The target is a pentapeptide repeat-containing protein from an unclassified Curtobacterium, possibly a single domain of it. The site lies at the N-terminal end of the sequence, where short stretches of strand and their adjoining loops present a mixture of hydrophobic and charged side chains.

Target sequence: MLRAVSSAWREVRIAAGRVGSAELHDSSLASVEFVGMKLGFVNLRASTLTDVVFRDCVIDEIDIADARLLRVSFPGSTVREFAGTNTRIEDVDLRGADLDRLERLDGMRGATIGGEQLFTLAPLLAAQAGYRLE

The starting design is a minibinder of 94 residues: RRVVRQDSGIIGLTAVAVEDDDGNTTVTIDAVGPDGSVLNKIPLTVPAPLVDMRLQDNADGDSATLVITFDNDDDDDDDEPLPIEIRDPRYRRN

Modelled complex:
């Protein structure tokens, strides 16, 4: 477990770490890159992210409740759950992420996805729209 | 009670590691710009003993790499490095 609560990150690249969880709530991240990391649970509640990249990461759950995201992307990353309400996002790009195991997509209204990802997301999106999938 | 301090001469970066009696390590990473503004303040805590911490200015002249090695009892391998690269705050755009 990695803990850096109420922290300020600027122009930082962190790589190749294996942490079971990352506690980063109430933090400010500007121009930050996480590369090749295994991040079981990432707590970003009430955080501000600007120009943040999760490259080639494996993320089980990322909690963005009350967070603000500007220019955030997940190239080459796997994410199982996006969690959180009351989010503000702009220019959040999910293209290049592996969403095959995605089980929850909360708080990401307005994020950019690719056409191939749409096929992967269709059952989840249909369920969110109120259709039953059997 | 173990305290390890590393400083960058180029970018105003200080990293101080303190290991407590329970084997938890807190690394405080601070970077201050030329005008005295606080650019980084990262109180990184890991529940593992500290093996080593090294800070080296990178060859590009505008960044430094902090490598923190922890004794990870949850793996067969004991030591897991955590490299953190921090860029010169003068790349900041006004």
């Amino acid at each position: 477990m990695l803990r850096a609560v109420s922290s300020a990150w600027r122009e930082v690249r962190i790589a190749a770490g294996r942490v079971g969880s990352a506690e980063l709530h109430d933090s400010s991240l500007a121009s930050v890159e996480f590369v090749g990391m295994k991040l079981g649970f990432v707590n970003l509640r009430a955080s501000t992210l600007t120009d943040v990249v999760f490259r080639d990461c494996v993320i089980d759950e990322i909690d963005i409740a009350d967070a603000r995201l500007l220019r955030v992307s997940f190239p080459g990353s796997t994410v199982r759950e996006f969690a959180g309400t009351n989010t503000r996002i702009e220019d959040v790009d999910l293209r290049g992420a592996d969403l095959d195991r995605l089980e929850r997509l909360d708080g990401m209204r307005g994020a950019t996805i690719g056409g191939e990802q749409l096929f992967t997301l269709a059952p989840l999106l249909a369920a969110q729209a109120g259709y039953r999938l059997e | 009670r173990r305290v390890v301090r590393q400083d960058s001469g180029i970018i105003g970066l200080t990293a101080v590691a303190v290991e407590d009696d329970d084997g938890n390590t807190t690394v405080t990473i601070d970077a201050v710009g030329p005008d005295g503004s606080v650019l980084n303040k990262i109180p990184l805590t890991v529940p593992a003993p500290l093996v080593d911490m090294r800070l080296q200015d990178n060859a590009d002249g505008d960044s430094a790499t902090l490598v923190i090695t922890f004794d990870n009892d949850d793996d067969d391998d004991d030591d897991e490095p955590l490299p953190i690269e921090i860029r010169d705050p003068r790349y900041r755009r006004n």

All structures and effects on binding described here are computed, and none has been tested by experiment.

The binder engages the site mainly through two strands. In strand 4, Asn40, Lys41 and Thr45 hydrogen-bond to the backbone of target Arg10, Ala8 and Arg3, while Ile42, Pro43 and Leu44 rest against target Trp9, Ser7 and Leu2. In strand 7, Pro83, Glu85 and Arg87 pair with the backbone of target Ala15, Arg13 and Glu11. Alternating with them, Leu82 and Ile84 meet target Ile14, and Ile86 meets Val12. Each variant is compared with the baseline, the best design up to that point.

The variant I42Q/L44E is predicted to impair binding severely. The original strand 4 side chains cover target Trp9 and Leu2, and with an amide and a carboxylate in their place the binder cannot be positioned reliably. Loss of hydrophobic packing is the likely cause, though the two substitutions cannot be judged separately.

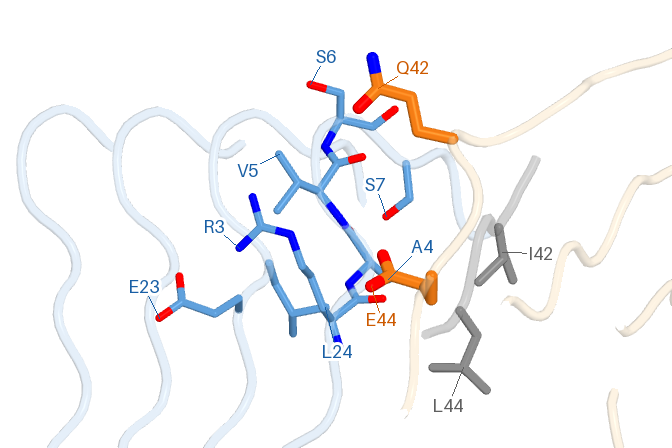
I42Q/L44E, laid onto the earlier design's pose near target Arg3 to Ser7, with old side chains in gray, new ones in orange and target residues in blue. In every panel, a dashed line is a polar contact in that particular model; the description keeps to bonds found in a majority of the models.

With T45S/P83V, the modelled interface improves greatly, and this variant becomes the baseline. Both positions keep their backbone hydrogen bonds, to target Arg3 and Ala15. Val83 gives up the proline's packing against Ala15, but binder Leu82 now reaches target Leu2, and binder Pro89 meets target Arg10. Valine suits an extended strand better than proline and may let strand 7 settle more favorably, although Ser45 could also contribute.

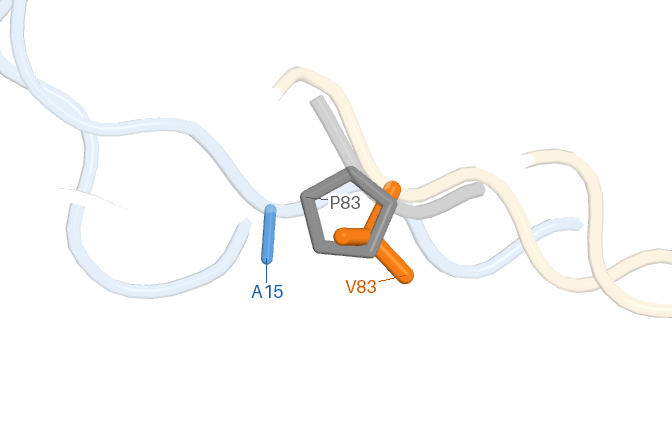
P83V beside target Ala15.

N40L/I86V leaves predicted binding essentially unchanged and is not retained. Leu40 cannot make the asparagine's hydrogen bond to the target Arg10 backbone, and the shorter Val86 only grazes target Val12. Binder Arg92 also loses a salt bridge to target Glu11. These contacts appear dispensable in this setting.

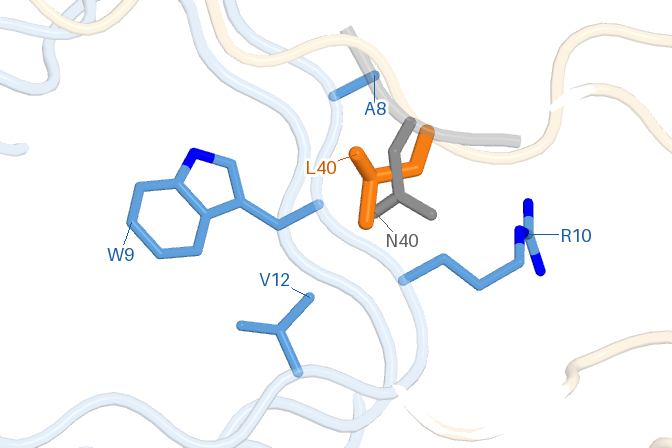
N40L among target Ala8, Trp9, Arg10 and Val12.

S45E/E85Y comes out level in the prediction, so the baseline stands. Glu45 adds packing and a salt bridge with target Arg3, and Tyr85 lies against target Arg13, with both backbone bonds preserved. Additional contacts need not bring a net gain, perhaps because water competes well for exposed arginines.

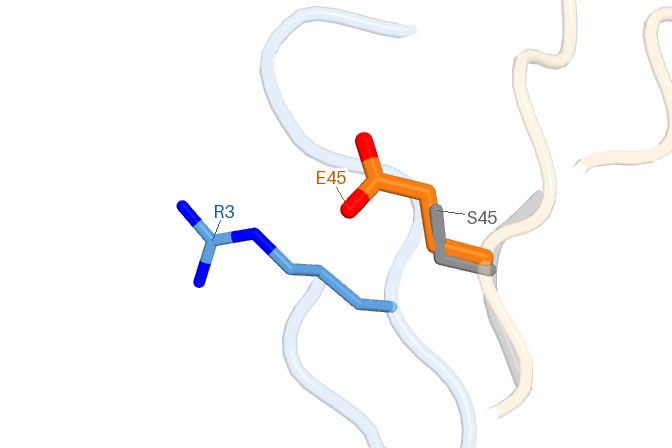
S45E beside target Arg3.

G9A/D75F is predicted to stabilize the complex, and both substitutions join T45S/P83V in the baseline. Neither loop position has a persistent contact with the target before or after. Binder Pro89 and Arg92 actually lose their contacts with target Arg10 and Glu11, so the interface contacts do not explain the gain. An effect on the binder's own conformation is possible.

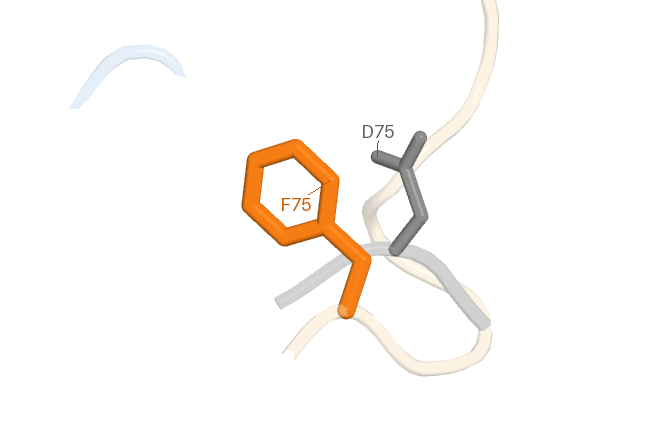
D75F, with no target residue near enough to be drawn.

N40S/P81M is a poorer predicted binder than this new baseline. Ser40 keeps the hydrogen bond to target Arg10 but no longer packs against it, and loop residue 81 stays at the fringe of the site. Binder Leu39 also leaves Arg10, and Leu82 trades target Ile14 for the smaller Ala16. This thinner packing may outweigh the restored salt bridge between binder Arg92 and target Glu11.

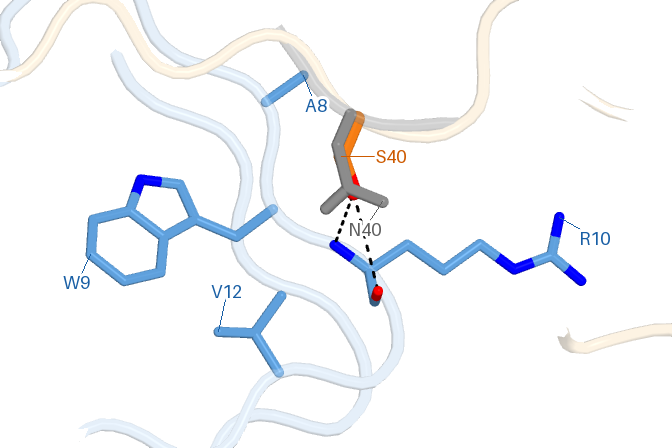
N40S among target Ala8, Trp9, Arg10 and Val12.

N40S/E80L makes no appreciable difference to the prediction and is set aside. Ser40 again keeps only its hydrogen bond, and loop residue 80 merely brushes the region of target Gly17 in either form. Unless Leu80 compensates, serine is tolerated, which suggests that the preceding loss comes from P81M or from the combination.

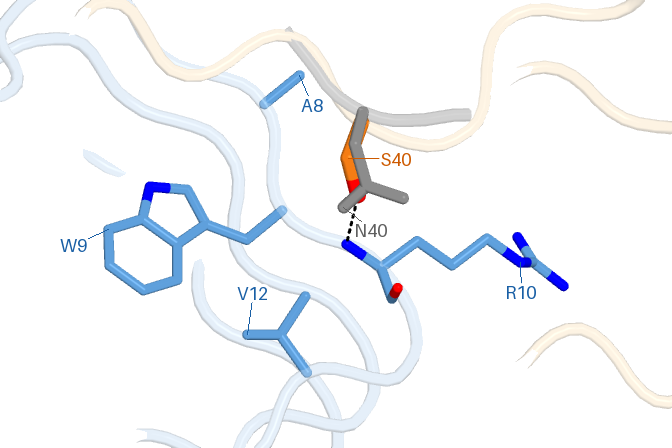
N40S in this variant, with target Ala8 to Arg10 and Val12.

The modelled interface deteriorates with V51I/D79I. Neither position, in strand 5 and a loop respectively, makes a lasting target contact with either side chain. Binder Leu82 again loses target Ile14, however, hinting at an indirect disturbance of strand 7.

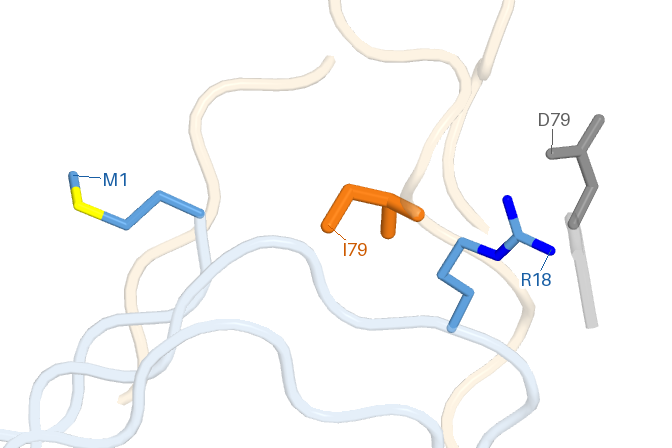
D79I with target Met1 and Arg18, the old binder laid onto the new pose.

P43K/R87Y comes out far behind in the prediction. Lys43 lacks the proline's close fit against target Ser7. Tyr87 keeps the backbone bond and lies against target Glu11, but forfeits the salt bridge that Arg87 makes in the baseline. Binder Ile86 also loses target Val12, while Glu80 gains a contact with target Gly17. Lost packing and lost charge pairing may both count.

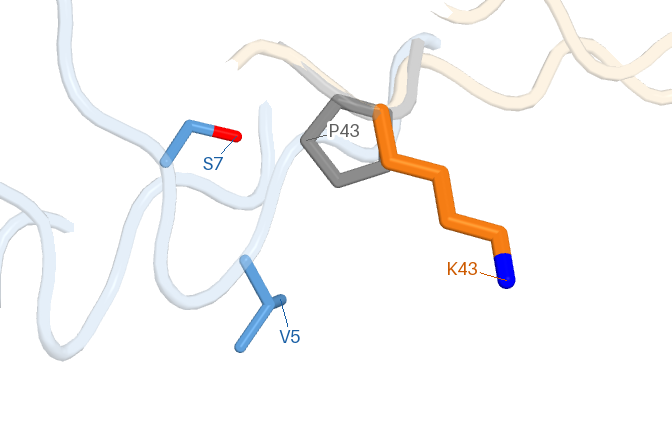
P43K near target Val5 and Ser7.

L44V/E85V is predicted to destabilize the complex markedly. Val44 still touches target Leu2, while Val85 retains the backbone bond to target Arg13 but replaces the baseline's salt bridge with simple packing. Valine's preference for strands apparently cannot make up for a shorter reach at one position, a missing charge at the other, or both.

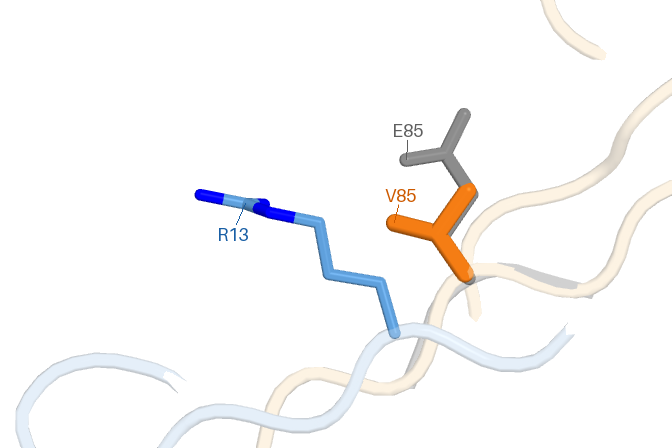
E85V beside target Arg13.

P43N/L82V is predicted to impair binding. Asn43 exchanges packing against target Ser7 for a backbone hydrogen bond. Val82 touches only target Ile14, whereas leucine spans both Ile14 and Leu2. Reduced nonpolar contact is a plausible cause, and the return of binder Arg92's salt bridge to target Glu11 again fails to offset the changes.

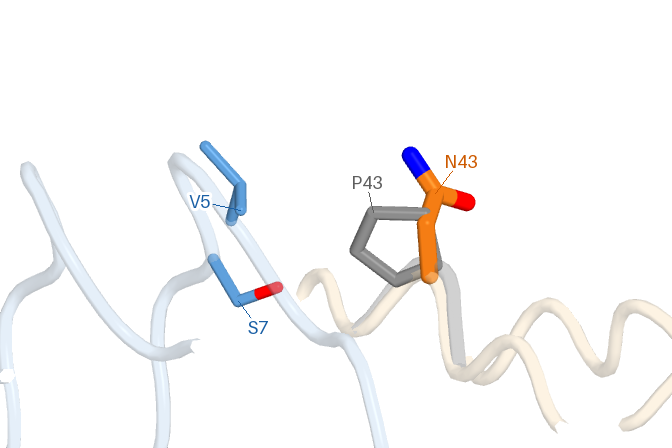
P43N near target Val5 and Ser7.

L39Y/V46I, both in strand 4, gives a poorer predicted binder. Tyr39 rests against target Arg10 as leucine does, Ile46 only skims target Met1 and Leu2, and binder Asn40 gains a contact with target Trp9. These contacts offer no clear reason for the decline.

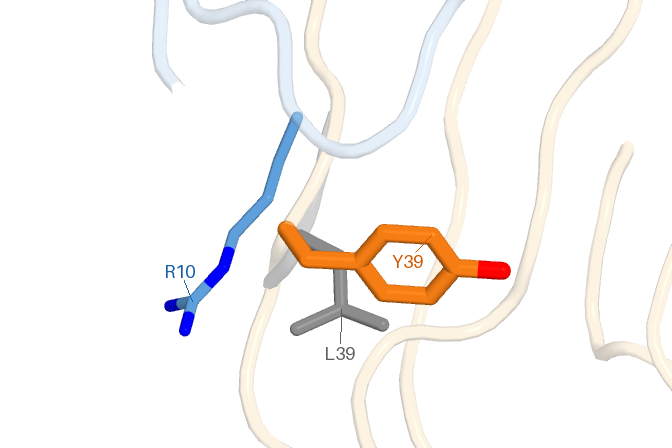
L39Y beside target Arg10.

With I42M/L44H, the modelled interface deteriorates sharply. The baseline's packing against target Trp9 and Leu2 gives way to a complex with no dependable arrangement. Methionine is nonpolar but flexible, and histidine is flat and more polar, so shape as well as hydrophobicity may matter here.

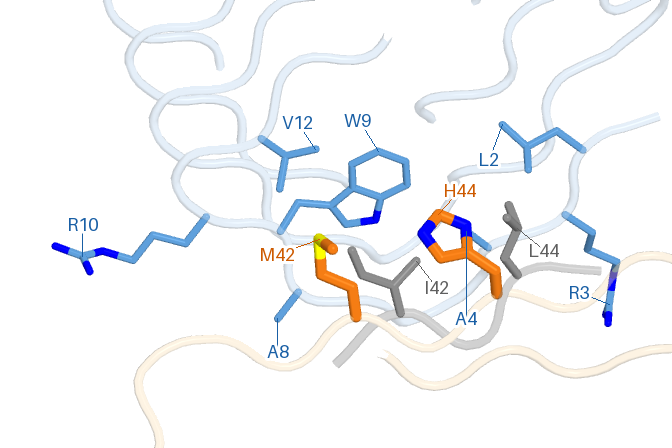
I42M/L44H with target residues including Leu2, Trp9 and Val12.

L44T/D78Q is a much poorer predicted binder. Thr44 still meets target Leu2, but binder Leu82 loses that residue and Glu85 loses its salt bridge to target Arg13. Since loop residue 78 has no stable target contact in either form, the small, polar threonine is the likelier cause.

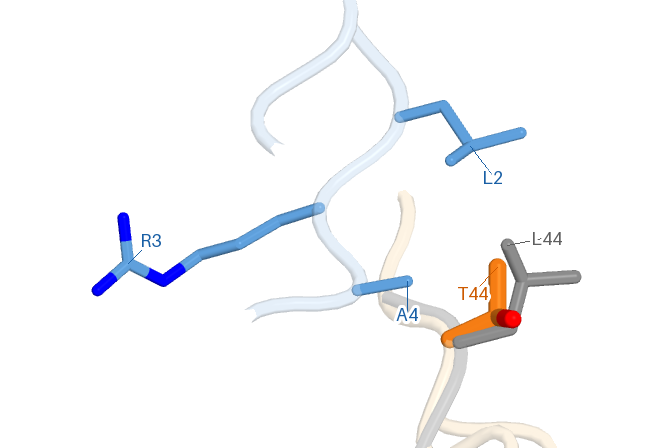
L44T near target Leu2, Arg3 and Ala4.

K41R/R87Y is predicted to destabilize the complex greatly. In the baseline these positions pair with the backbone of target Ala8 and Glu11, but the variant has no well-defined placement. K41R conserves charge, whereas R87Y removes the partner of the Glu11 carboxylate. Its presence in another large loss makes R87Y the stronger suspect, without isolating it.

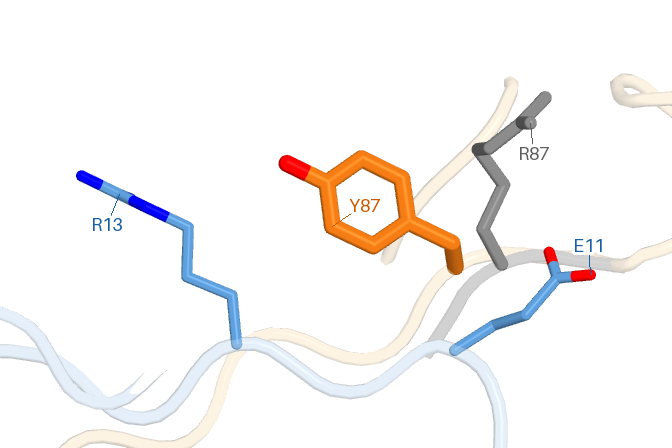
R87Y near target Glu11 and Arg13.

P47V/E85L comes out behind in the prediction. Loop residue Val47 largely loses the proline's contact with target Met1, and Leu85 keeps its backbone bond but cannot form a salt bridge with target Arg13. Binder Leu82 leaves target Leu2, while Arg92 regains target Glu11. Any of the lost contacts could contribute.

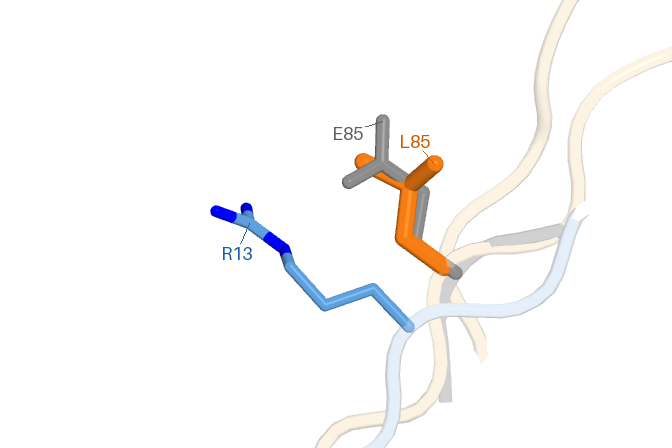
E85L beside target Arg13.

The best design overall carries G9A/T45S/D75F/P83V. It is a far better predicted binder than the starting design, and its interface is modelled with confidence.

Final sequence: RRVVRQDSAIIGLTAVAVEDDDGNTTVTIDAVGPDGSVLNKIPLSVPAPLVDMRLQDNADGDSATLVITFDNDDFDDDDEPLVIEIRDPRYRRN

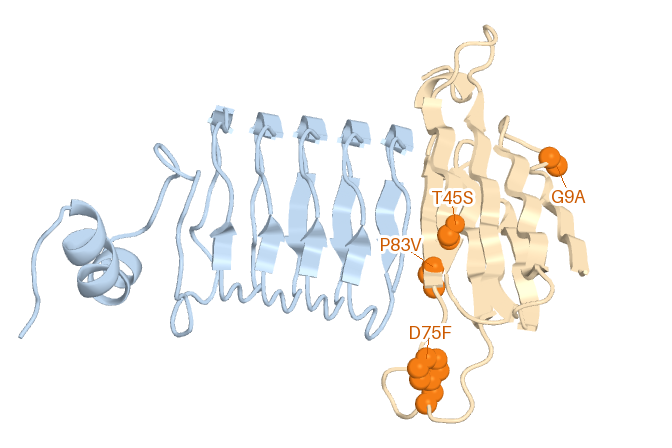
The final complex, with the target in pale blue, the binder in pale orange and the side chains of G9A/T45S/D75F/P83V as orange spheres.

The predictions favor a binder whose two strands pair with the target backbone, through positions 41 and 45 on one and 83, 85 and 87 on the other. Large aliphatic side chains supply the packing: binder Ile42 against target Trp9, Leu44 against Leu2, Leu82 across Leu2 and Ile14, and Ile84 against Ile14. Leu44 has the most consistent support, since every variant replacing it falls far behind, though always alongside another substitution. Binder Pro43 and Pro47 appear worth keeping against target Ser7 and Met1. Ser45 with Val83, and Ala9 with Phe75, are favored as pairs.

Among charged residues, the models favor binder Arg87 opposite target Glu11 and, less firmly, Glu85 opposite Arg13, where tyrosine is tolerated alongside S45E in an earlier baseline. Binder positions 40 and 86 allow some latitude, and extra salt bridges from positions 45 or 92 bring no evident predicted benefit. The changes to avoid are polar or shorter side chains in the packing around target Leu2 and Trp9, and loss of the positive charge at binder position 87.